Mutations in an antibody Fv modelled against YpaA

The target is the uncharacterized protein YpaA from Lactococcus lactis subsp. lactis.

Target sequence: MTILTIILSLLVALEFFYIMYLETFATSSKTTSRVFNMGKEELERSSVQTLFKNQGIYNGLIGLGLIYAIFFSSAQLEIVRLLLIYIILVALYGSLTSNKKIILTQGGLAILALISSFF

Starting Fv, with heavy (H:) and light (L:) chains each numbered sequentially: VH: QVQLQQSGPRLVRPSQTLSLTCAISGDSLSNSVDELSWIRQSPSRGLEWLGRTELDIFVENDYAVSVKSRITVNPDTSRNQFTLQLNSVTPEDTALYYCARKRLFPPSDEERRRYWGQGTLVTVSS VL: QSALTQPASVSGSPGQSITISCTGTSSDVGRYGLVSWYQQHPDKAPKVLLYETSKRFSGVSSRFSGSKSGNTASLTISGLQAEDQADYHCSSLNSDGLKVFGGGTKLTVL

All structures and binding effects here are computed predictions, and experiments might show something different.

The first variant carries H:L104F in CDR-H3. The leucine has no assignable contacts because the starting Fv cannot be placed reliably on the target. Predicted binding improves greatly, and the variant becomes the template for further mutations. The phenylalanine lies against target S28 and S29, and its backbone hydrogen-bonds to target K53. The broader ring may help seat the loop in this background.

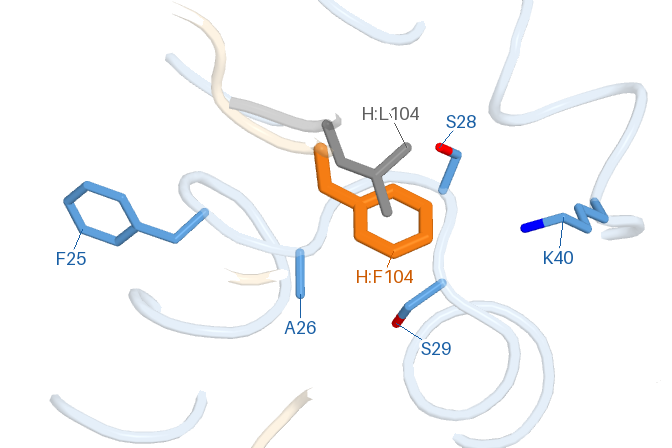
H:L104F near target F25, A26, S28 and S29, with the old side chain gray, the new one orange and target residues blue. Dashes in these pictures mark polar contacts in a single prediction; the text counts only contacts that most of the models share.

L:R31Y replaces a CDR-L1 arginine that forms a salt bridge with target E41. The predicted effect on binding is unfavorable, and the template is kept. Tyrosine still touches E41 but cannot pair with its charge, which may account for the loss.

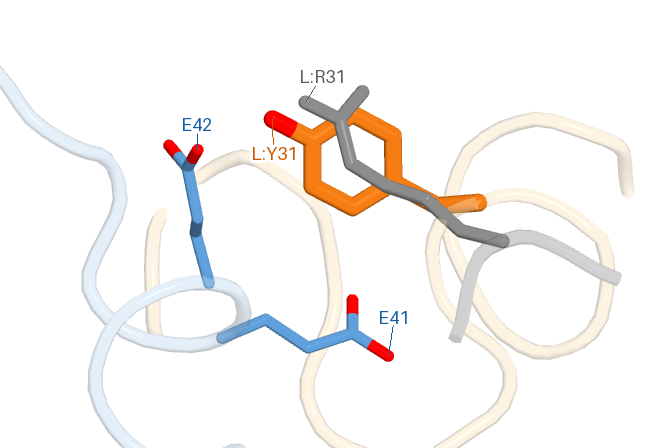
L:R31Y beside target E41 and E42.

The next variant combines H:R52W, H:F104M and L:Y32W. In the template, H:R52 of CDR-H2 lies against the like-charged target K40, H:F104 meets target S28, S29 and K53, and L:Y32 of CDR-L1 touches target E41, E42 and R45, hydrogen-bonding to E42. Together the mutations leave predicted affinity about the same and are not retained. H:W52 contacts target K30 and K40, H:M104 keeps the ring's contacts and adds target A26, and L:W32 preserves the packing without the hydrogen bond. Relief of charge repulsion may offset small losses.

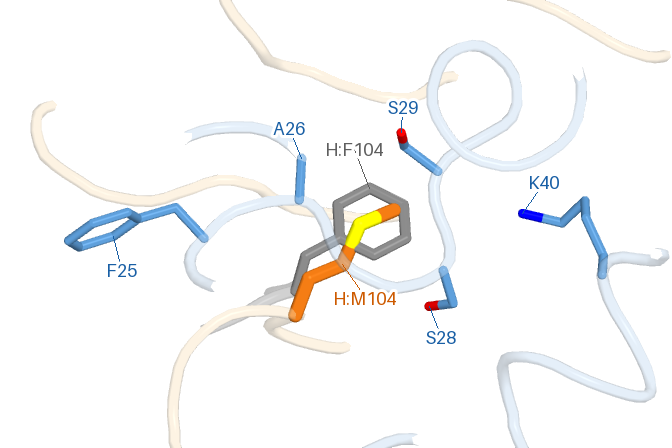
H:F104M near target F25, A26, S28 and S29.

H:D56T, L:R31G and L:G97D alter, respectively, a CDR-H2 contact with target Y21, the salt bridge to target E41, and a CDR-L3 glycine that grazes target K40. This variant is predicted to bind slightly more tightly and becomes the template. H:T56 stays on Y21, L:G31 makes no lasting contact, and L:D97 rests against K40. An acid suits that lysine, although no mutation can be credited alone. The salt bridge from L:R31 is evidently dispensable in this combination.

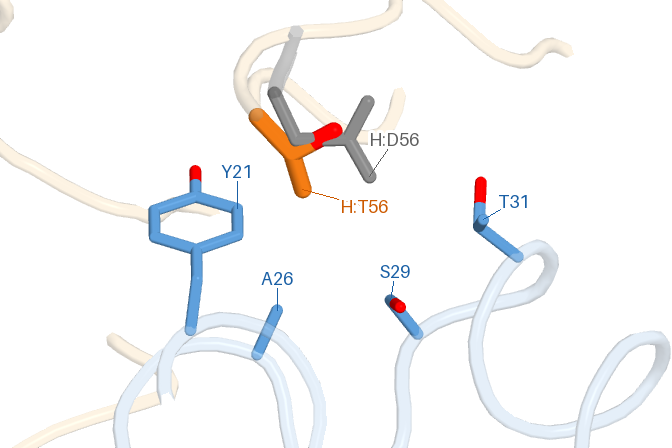
H:D56T with target Y21, A26, S29 and T31.

L:G33K, L:K55H and L:L93H span the three light-chain CDRs. L:G33 only brushes target E41, L:K55 hydrogen-bonds to target S46, and L:L93 lies against target K40 and E41. The modelled interaction is roughly preserved, and the template stands. L:K33 gains a salt bridge to E41, while L:H55 loses the S46 bond and L:H93 makes only marginal contact, so the changes may cancel.

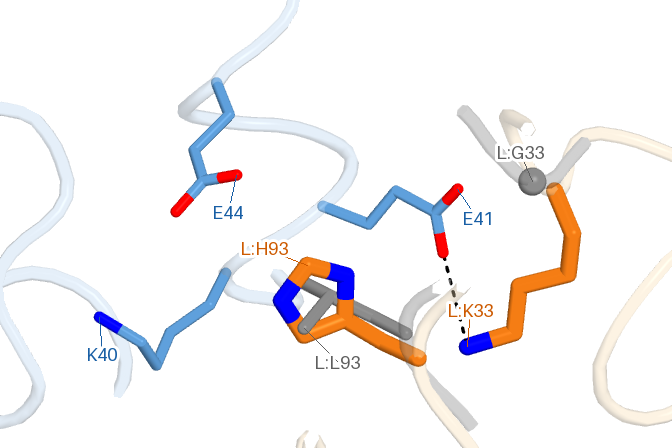
L:L93H and L:G33K near target K40, E41 and E44.

H:F105V replaces a CDR-H3 ring that rests on target T24 and F25, both in a helix. Predicted binding worsens slightly, and phenylalanine is kept. Valine loses both contacts and scarcely reaches target K53, while the neighbouring H:F104 loses its backbone hydrogen bond. The smaller side chain is probably too short to cover this patch.

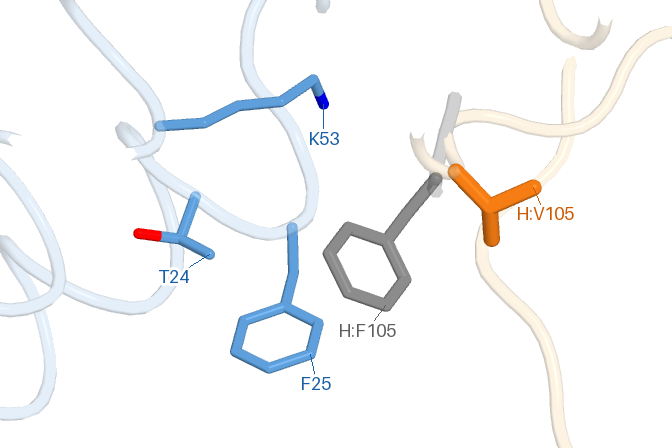
H:F105V with target T24, F25 and K53.

H:E54W changes a CDR-H2 glutamate that touches target S29 and K30, hydrogen-bonds to the K30 backbone and forms a salt bridge with target K40. The computed effect on binding is strongly unfavorable, and the mutation is dropped. No reliable binding arrangement emerges. Tryptophan removes the carboxylate and adds bulk, either of which could disrupt this polar site.

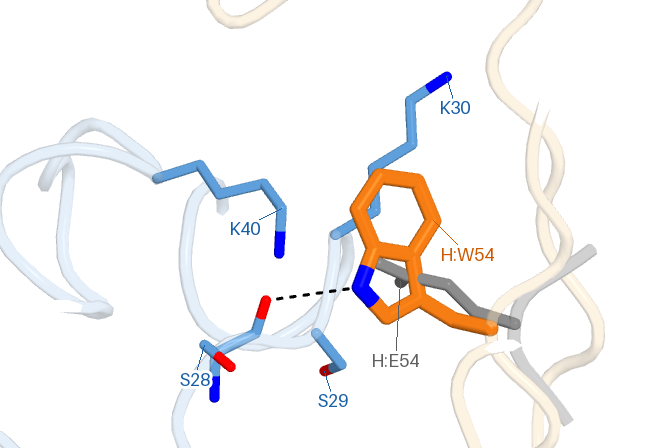
H:E54W with target S28, S29, K30 and K40.

Another variant joins H:V33I, H:I57L and H:F104L. H:V33 in CDR-H1 contacts target Y21, F25 and A26, H:I57 in CDR-H2 contacts target Y18 and Y21, and H:F104 meets target S28, S29 and K53. The combination decreases predicted affinity and is discarded. H:I33 loses A26, H:L57 loses Y18 while keeping its backbone bond to Y21, and H:L104 retains only glancing contacts. All three remain hydrophobic, which suggests that shape matters, though their separate effects are unresolved.

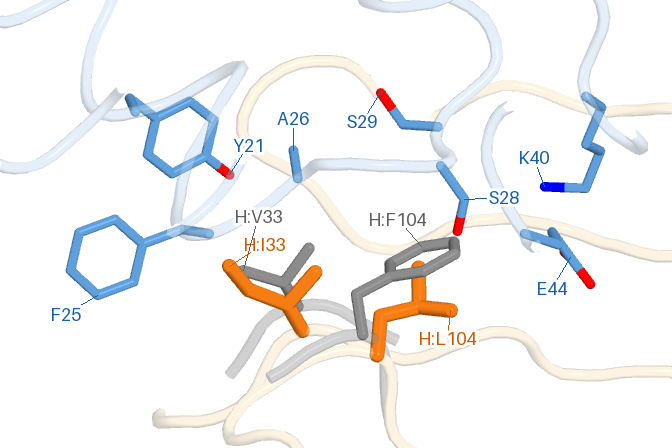
H:F104L and H:V33I near target Y21, F25, A26, S28 and S29.

H:E60G removes a CDR-H2 side chain that lies along target K30 and pairs with the charge of target R34. The variant is predicted to bind more loosely, though with some doubt, and the template is unchanged. Glycine holds neither contact and may also make the loop more flexible.

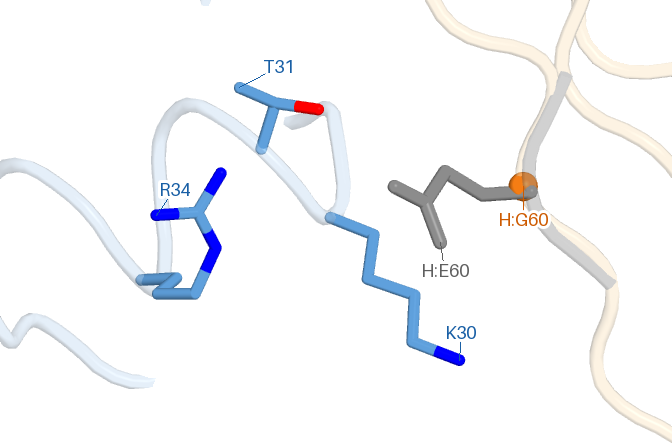
H:E60G near target K30, T31 and R34.

H:F104L alone restores the starting leucine in place of the ring on target S28 and S29. The modelled interaction is about as strong as before, and the template keeps phenylalanine. Leucine loses that packing but retains the backbone bond to target K53. The ring thus seems less important than at the start, perhaps because the mutations adopted since then support the pose. This reversion alone also does not explain the loss seen when it accompanies H:V33I and H:I57L.

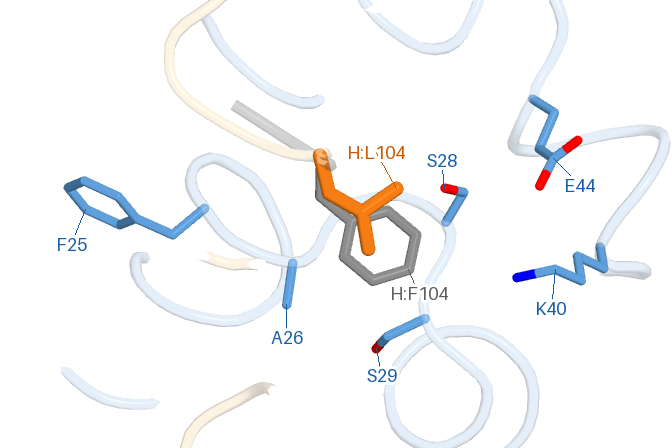
H:F104L near target F25, A26, S28 and S29.

H:E60D shortens the acid that contacts target K30 and R34. Predicted binding holds, and the template stays as it is. Aspartate remains against K30 but gives up the R34 salt bridge, while H:R112 gains contacts with target E44 and R45. Taken with the glycine result, this suggests that an acidic side chain beside K30 may matter more than the bridge to R34.

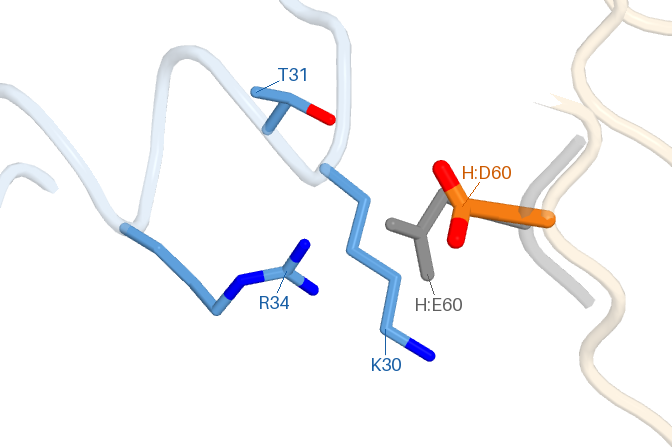
H:E60D near target K30, T31 and R34.

H:E54K reverses the charge of the glutamate that engages target S29, the K30 backbone and K40. The predicted effect on binding is highly unfavorable, and glutamate is retained. Again the Fv cannot be placed with confidence. Repulsion from the two target lysines is plausible, but the similar result with tryptophan points to loss of the carboxylate as the shared cause.

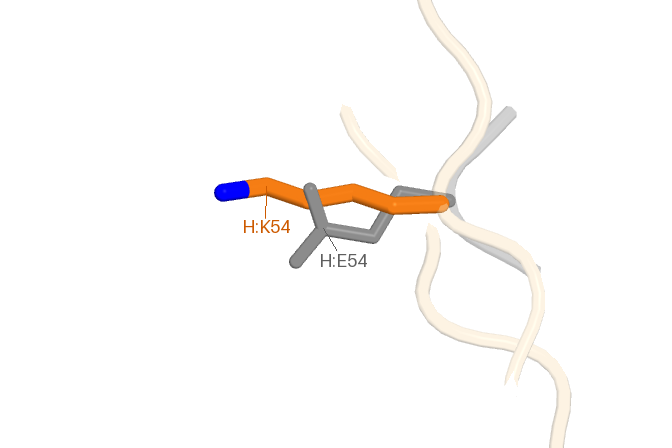
H:E54K, with the previous binder superimposed on the new pose.

H:E111Y and L:L93Y replace a CDR-H3 glutamate with no persistent target contact and the CDR-L3 leucine on target K40 and E41. The pair slightly increases predicted affinity and enters the template. H:Y111 reaches target Q49, while L:Y93 lies against target E41 and E44 and hydrogen-bonds to E44. Tyrosine offers both a packing surface and a hydroxyl, which likely suits these polar sites, but either mutation could supply the gain.

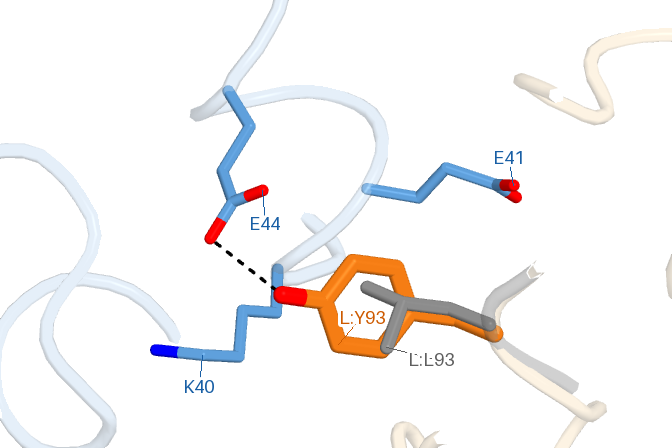
L:L93Y with target K40, E41 and E44.

H:R112H changes a CDR-H3 arginine that only skims target S46. The variant is predicted to bind more tightly and becomes the template. Histidine makes no stable target contact, but H:F105 and H:Y111 both gain packing against target K53. The benefit may come indirectly through loop shape, since the residue's own contacts do not explain it.

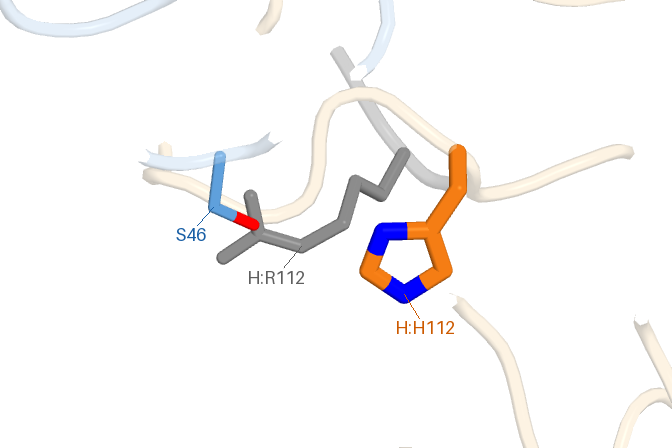
H:R112H with target S46.

This last template is the best design overall, carrying H:D56T, H:L104F, H:E111Y, H:R112H, L:R31G, L:L93Y and L:G97D. Its predicted binding is far better than that of the starting Fv, and its interface is modelled with moderate confidence.

Final Fv: VH: QVQLQQSGPRLVRPSQTLSLTCAISGDSLSNSVDELSWIRQSPSRGLEWLGRTELTIFVENDYAVSVKSRITVNPDTSRNQFTLQLNSVTPEDTALYYCARKRFFPPSDEYHRRYWGQGTLVTVSS VL: QSALTQPASVSGSPGQSITISCTGTSSDVGGYGLVSWYQQHPDKAPKVLLYETSKRFSGVSSRFSGSKSGNTASLTISGLQAEDQADYHCSSYNSDDLKVFGGGTKLTVL

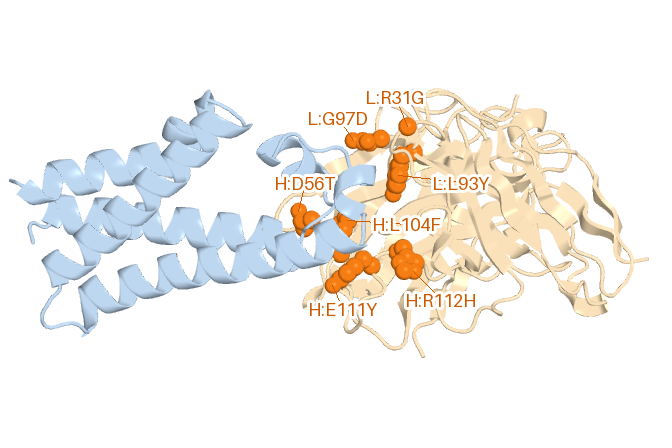
The final complex, with the target pale blue, the binder pale orange and side chains that differ from the start as orange spheres.

The predictions favor a binder that presents acids to target K30 and K40. The clearest requirement is glutamate at H:54, accompanied in the final model by H:E35 and L:D97 near K40 and by H:E60 and the framework residue H:D62 near K30. Either acid serves at H:60. The helical patch from target Y18 to F25 is met by the hydrophobic H:V33, H:I57, H:F58 and H:F105. At H:104, phenylalanine establishes the initial pose and bonds through its backbone to target K53, although leucine is tolerated later, as is methionine in combination. Tyrosines at L:93 and H:111, facing target E44 and Q49, are modestly favored as a pair, and histidine is preferred to arginine at H:112. L:L34 and L:E52 add hydrogen bonds to target E41 and S46, but alternatives there are untested.

The predictions argue most strongly against a bulky aromatic or a positive charge at H:54. They also disfavor tyrosine in place of arginine at L:31 and the combined reshaping of H:33, H:57 and H:104. Valine at H:105 carries a slight predicted cost, and glycine at H:60 is probably best avoided.